User: What chemical problem does this site on the PLAT domain-containing protein from Streptomycetaceae pose for a binder?

Advisor: Its strands expose aromatic and aliphatic side chains among arginines and many aspartates. A binder has to cover the greasy patches while accommodating the charges around them. All structures and outcomes here come from computer models of the interface, not from measurement.

User: The target sequence is: MTNQSHVDPPPAPTDEREQLGERARGVNEDGCQEGPCTDRQPTLYRADLFTLTGDGDNKDHDTGIYITVKTRDDRTLLASINNADSSGKDMTTYNDDSHHIVPLVVEAPGATKSNCDGFKVRMWIKTNGNDTWTIDDARVTLFFSDGTTLVAEKLGFSLTDDGDSVEFCSP

The starting design, a 73-residue helical minibinder, is: LTLTEQRVLADDYNAMRRIIEGRIRRRRRRGLANPAKERRGLRNLRRQRRILERNASPEVIAQADREYAEALQ

Backbone model:
């Protein structure tokens, strides 16, 4: 039962979950010349999803939310939530005009911030029956070791069918 | 909460404000006001404001309020 942190490398990740398959190379880093490289190489340690549900159609309690957060080139999975069970703790009913913050599983702790520029979010639902979820604002925030963030945001959309998806990128 | 986490919480609150208050103003302007929906949206904003006040410093909150006011200009 892995924390998937690089501190404890238990069994290898599965085919779909790539441990940091390739970090941005340190070849172009010059932070080691000034002391500890960690302060000069901001690295990913946390990712959150914020949603604001519109006042038209809520998310039913048994609709699961799924996200992958990948580098812009799709080669590195940075964070995810894989909720096949719509009864997940943070994915219950999202009422009209409600907001929720869902902590994502960080799949690539230590990815450098430069490698995360332009990161891509793919978000989809798994419904039990028909559901339409109107989302006024979806925002994924990546947190880095130097206290900075990167954000991807999409405004004003709906997810309406089992497997319906949206994709959006950070600037 | 770290300072960064507080700032993200404040940004989330400002996003809620912009969207919910904007929708209320737009509907009122168009003669489509819905008082029950307005009350619900404003209640959710007050709840989020209380969460922000419990978890963020006065300085972070003041900055968020300034940013929101400037964005309305």

What does the mutation D12E do?

Advisor: It ranks better and becomes the parent sequence. In the binder's first helix, Asp12 packs against target Phe50 and forms a salt bridge with Arg139. Glu12 keeps the packing but loses the bridge. The longer chain may sit more comfortably, though the contacts alone don't explain the gain.

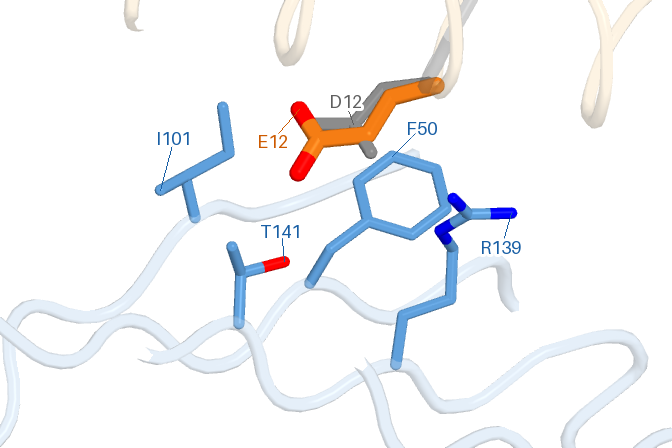
D12E near target Phe50, Ile101, Arg139 and Thr141, with the old side chain gray, the new one orange and target residues blue. Throughout, dashed lines are the polar contacts of just the one model drawn; the text counts only contacts that most of the models share.

User: What about Q63E?

Advisor: The ranking is essentially unchanged, so the parent sequence stays. Position 63 is in the third helix, where neither glutamine nor glutamate makes lasting contact with the target.

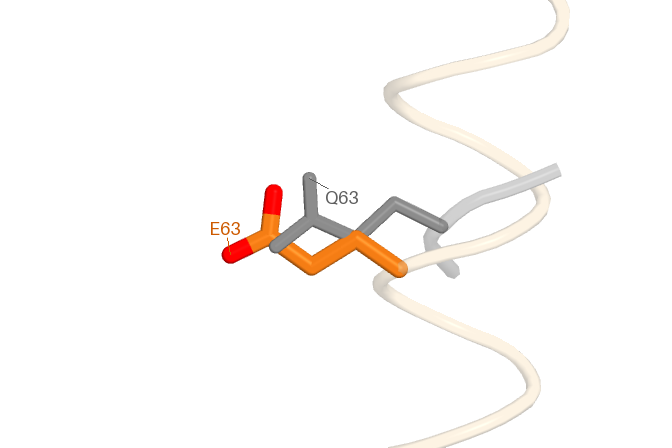
Q63E, with no target residue close enough to be drawn.

User: How does T4N fare?

Advisor: It underperforms in silico and is dropped. Early in the first helix, Thr4 rests on target Phe143 and Gly147 and hydrogen-bonds to the Gly147 backbone. Asn4 keeps both Gly147 contacts but leaves Phe143. Its polar amide probably offers poorer packing than threonine's branched, partly nonpolar side chain.

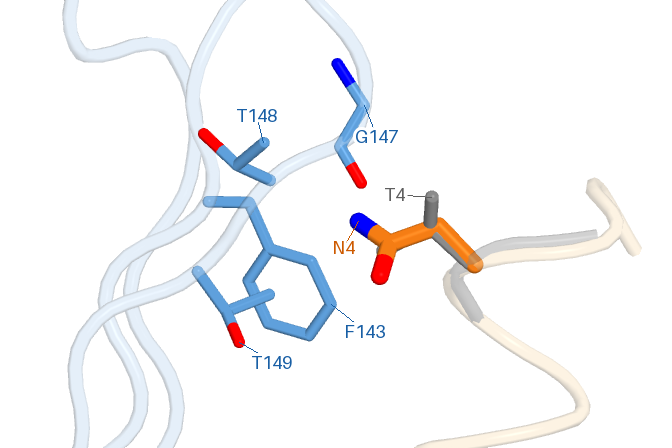
T4N beside target Phe143, Gly147, Thr148 and Thr149.

User: And E5L, one residue along?

Advisor: This mutation ranks far worse. Binder Glu5 lies against target Arg46 and forms a salt bridge with it, whereas Leu5 only grazes Tyr45. The binder shifts, and its Val8 loses contact with target Thr141. The charge pair seems to hold this end of the helix in place.

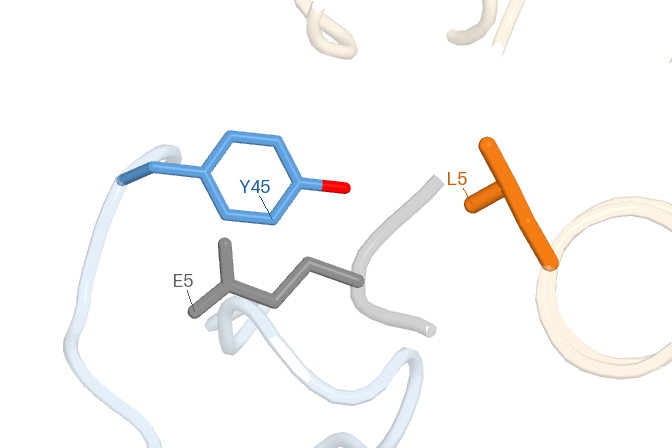
E5L near target Tyr45, with the old binder laid onto the new pose.

User: What happens with I19V?

Advisor: It ranks about level with the parent sequence, which is retained. Ile19, in the first helix, packs on target Leu52, Asp136 and Asp137, and the smaller valine reaches only the first two. Binder Glu5 and Asn44 also lose some contacts, yet the trimming is tolerated, perhaps because Leu52 stays covered.

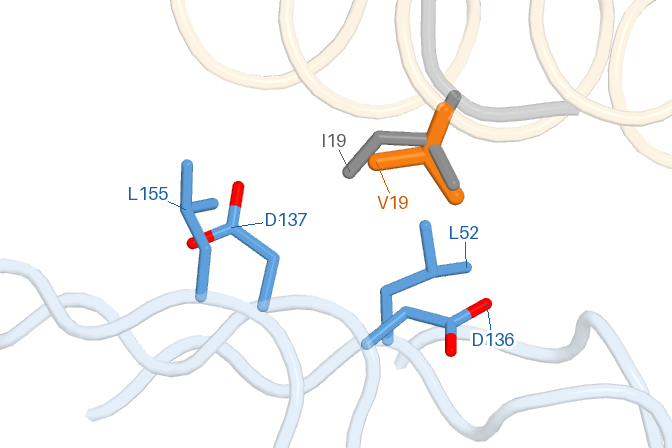
I19V among target Leu52, Asp136, Asp137 and Leu155.

User: What does N44D do in the second helix?

Advisor: It underperforms by a wide margin in silico. Binder Asn44 hydrogen-bonds to the backbone of target Asp96 and Asp97 and packs on Asp97. Asp44 touches Asp97 and Ser98 and bonds to His99, but the backbone bonds vanish, as does binder Ile20's contact with Asp97. The likely trouble is that a carboxylate cannot donate hydrogen bonds as the amide does, and it adds negative charge beside two aspartates.

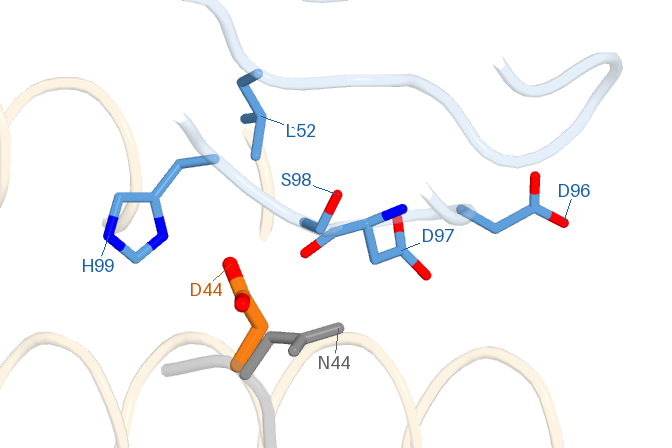
N44D with target Leu52, Asp96, Asp97, Ser98 and His99.

User: How about G41Y, in the same helix?

Advisor: It ranks much worse. Binder Gly41 hardly meets target Asp97, while Tyr41 packs on it and hydrogen-bonds to Asp55. Binder Lys37 and Arg40 gain salt bridges too. However, the first helix loses packing: Met16 on target Phe50, Ile20 on Asp97 and Arg23 on Asp55. The bulky ring may be wedging that helix out of position.

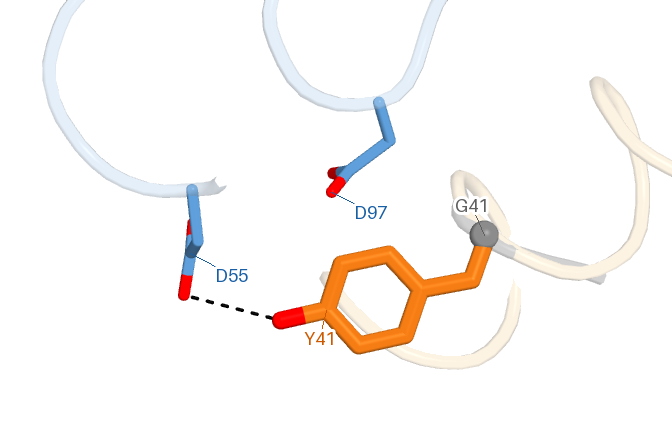
G41Y beside target Asp55 and Asp97.

User: What is the outcome for E5I?

Advisor: Isoleucine ranks far worse than the parent sequence. Where binder Glu5 pairs with target Arg46, the variant has no charge to offer, and no reliable pose emerges. Together with leucine, this suggests that hydrophobic bulk cannot replace the salt bridge.

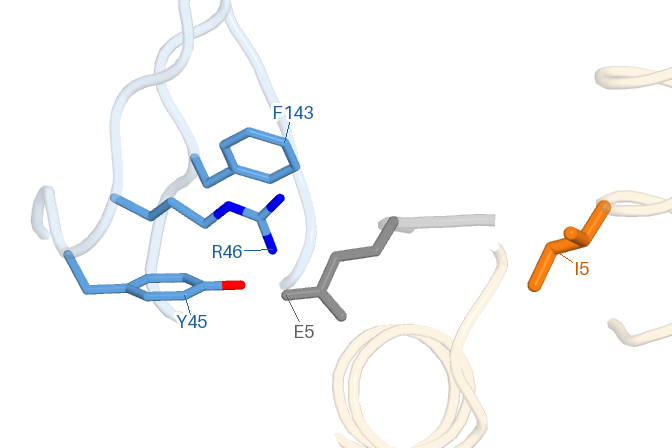
E5I near target Tyr45, Arg46 and Phe143, with the variant laid onto the earlier design's pose.

User: And M16Q?

Advisor: The variant underperforms heavily in silico. Met16, midway along the first helix, nestles against target Phe50, Leu52 and His99. With glutamine the binder has no dependable placement, so its contacts can't be read. The two side chains are similar in length, which points to polarity as the problem on this largely hydrophobic patch.

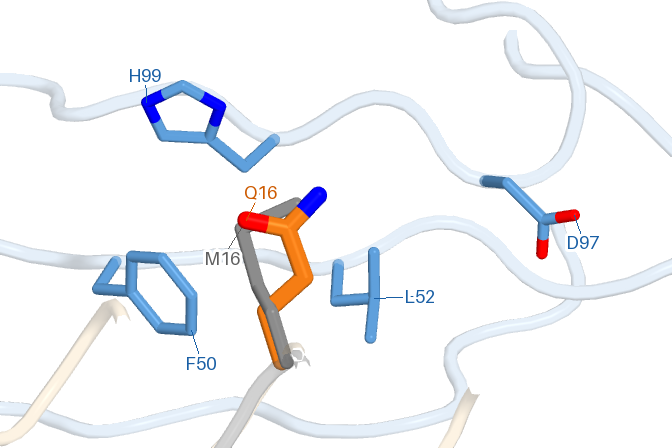
M16Q with target Phe50, Leu52, Asp97 and His99.

User: What comes of Q48F?

Advisor: This step outperforms the parent sequence in silico and is carried forward, giving D12E/Q48F. In the second helix, Gln48 packs on target His99 and hydrogen-bonds to it. Phe48 gives up that bond but packs on both His99 and Phe50, while binder Met16 loses its Phe50 contact. An aromatic ring spanning two target rings plausibly repays those losses.

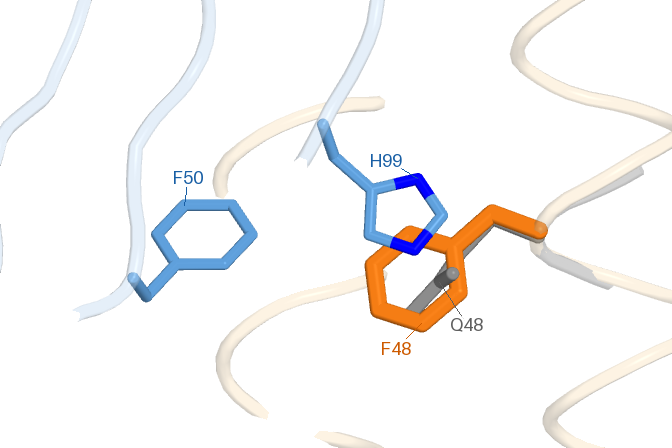
Q48F beside target Phe50 and His99.

User: What does reversing a charge with E12R do?

Advisor: The ranking scarcely moves, so Glu12 stays. Like glutamate, binder Arg12 packs on target Phe50. It adds a salt bridge to target Asp48 and a hydrogen bond to Thr141, but comes close to the positive Arg46, so gains and repulsion may cancel. Both long side chains do better than or on a par with what precedes them, hinting that reach matters more here than the sign of the charge.

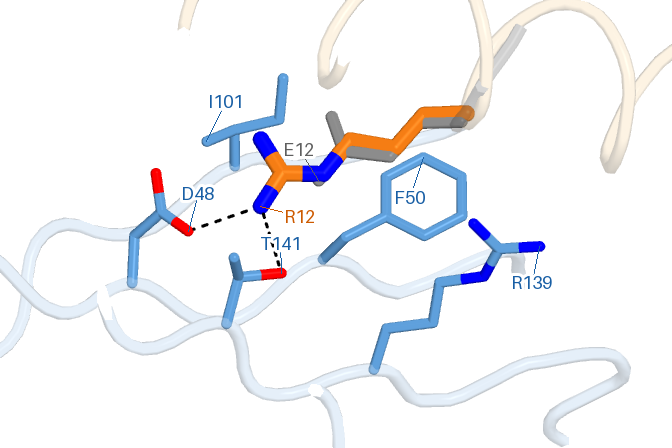
E12R among target Asp48, Phe50, Ile101, Arg139 and Thr141.

User: How does M16R compare?

Advisor: It ranks far worse. Binder Arg16 keeps methionine's packing on target Leu52 and His99 and adds hydrogen bonds to His99 and the Asp97 backbone, though binder Ile20 loses Asp97. As with glutamine, burying a polar group here probably costs more than hydrogen bonds can return.

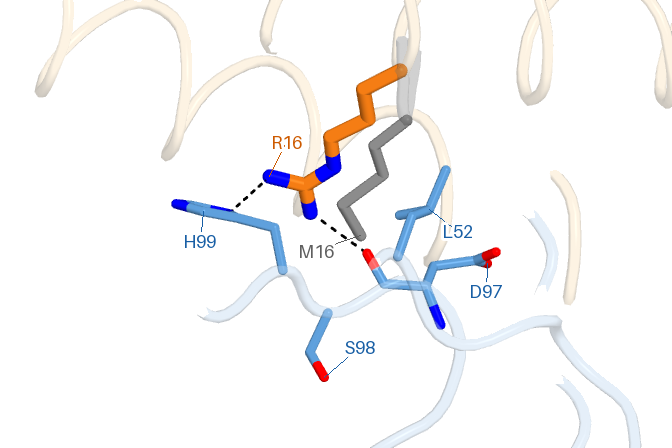
M16R with target Leu52, Asp97, Ser98 and His99.

User: And its neighbour, with A15S?

Advisor: The two designs rank about equally, and alanine remains. Binder Ala15 just brushes target Asp137 and Arg139, while Ser15 hydrogen-bonds to Asp137. At the edge of the interface, that bond may simply replace one with water.

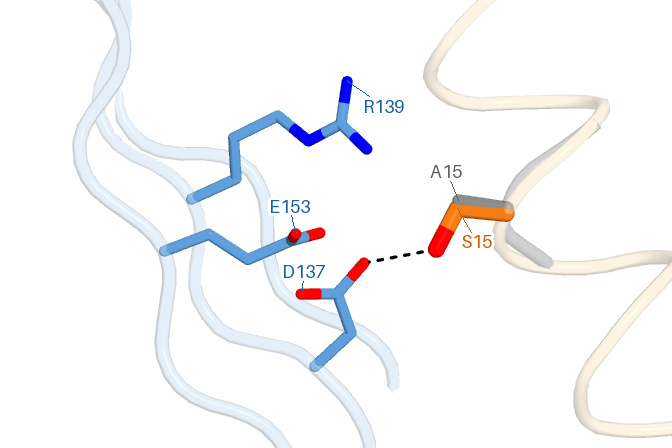
A15S near target Asp137, Arg139 and Glu153.

User: What about R23K?

Advisor: It performs much like the parent sequence in silico and isn't adopted. From the first helix, Arg23 forms salt bridges with target Asp55, Asp97 and Asp136. Lysine keeps all three, although the packing on Asp55 goes, along with binder Lys37's bond to that residue's backbone. Positive charge appears to be what this acidic cluster needs.

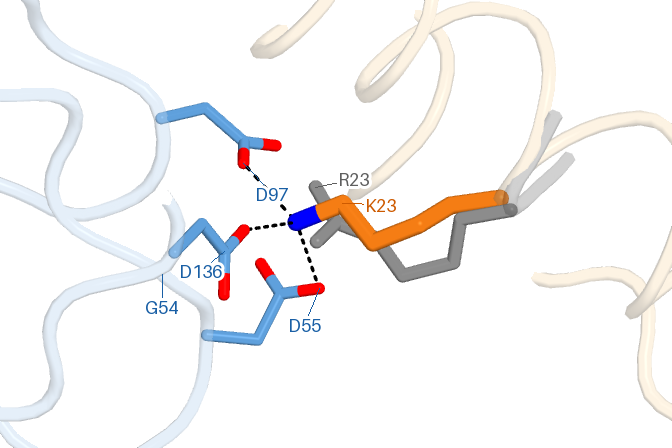
R23K with target Gly54, Asp55, Asp97 and Asp136.

User: What does T4I do?

Advisor: It makes no real difference to the ranking, so Thr4 is kept. Binder Ile4 loses the Gly147 backbone bond and the Phe143 contact on the target, but packs on Gly147 and Thr149. That new packing may compensate, whereas asparagine gains none.

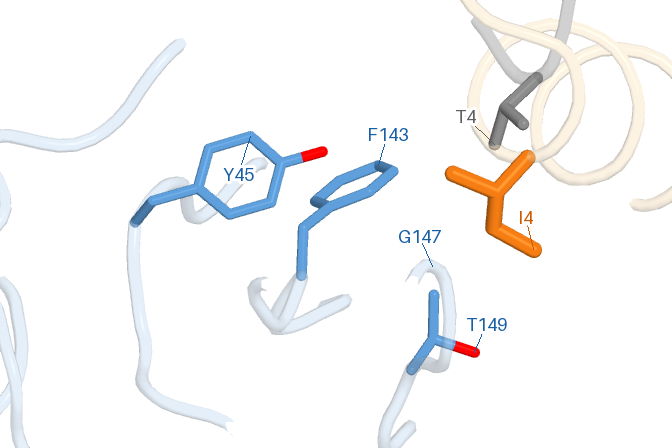
T4I beside target Tyr45, Phe143, Gly147 and Thr149.

User: Which design is best overall?

Advisor: D12E/Q48F, which ranks far better than the start and has a confidently predicted interface. Its sequence is: LTLTEQRVLADEYNAMRRIIEGRIRRRRRRGLANPAKERRGLRNLRRFRRILERNASPEVIAQADREYAEALQ

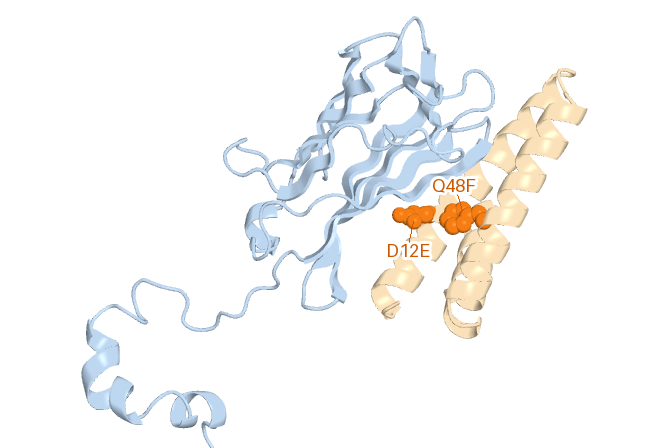
The final complex, with the target pale blue, the binder pale orange and the side chains at mutated positions 12 and 48 as orange spheres.

User: So what does this target want from a binder?

Advisor: The predictions favor nonpolar cover over target Phe50, Leu52 and His99: methionine at binder position 16, phenylalanine at 48 and isoleucine or valine at 19. A long side chain at 12, glutamate or arginine, also suits Phe50.

Around that core, they favor glutamate at 5 facing target Arg46, arginine or lysine at 23 facing the aspartate cluster, and asparagine at 44 bonding to the target backbone at Asp96. Position 4 accepts the branched threonine or isoleucine, while 15 and 63 tolerate the substitutions tried.

They disfavor polar or charged residues at 16, aliphatic ones at 5, an acid at 44, a bulky ring at 41 and asparagine at 4. Extra hydrogen bonds alone don't improve predicted binding, especially when they come at the expense of existing packing.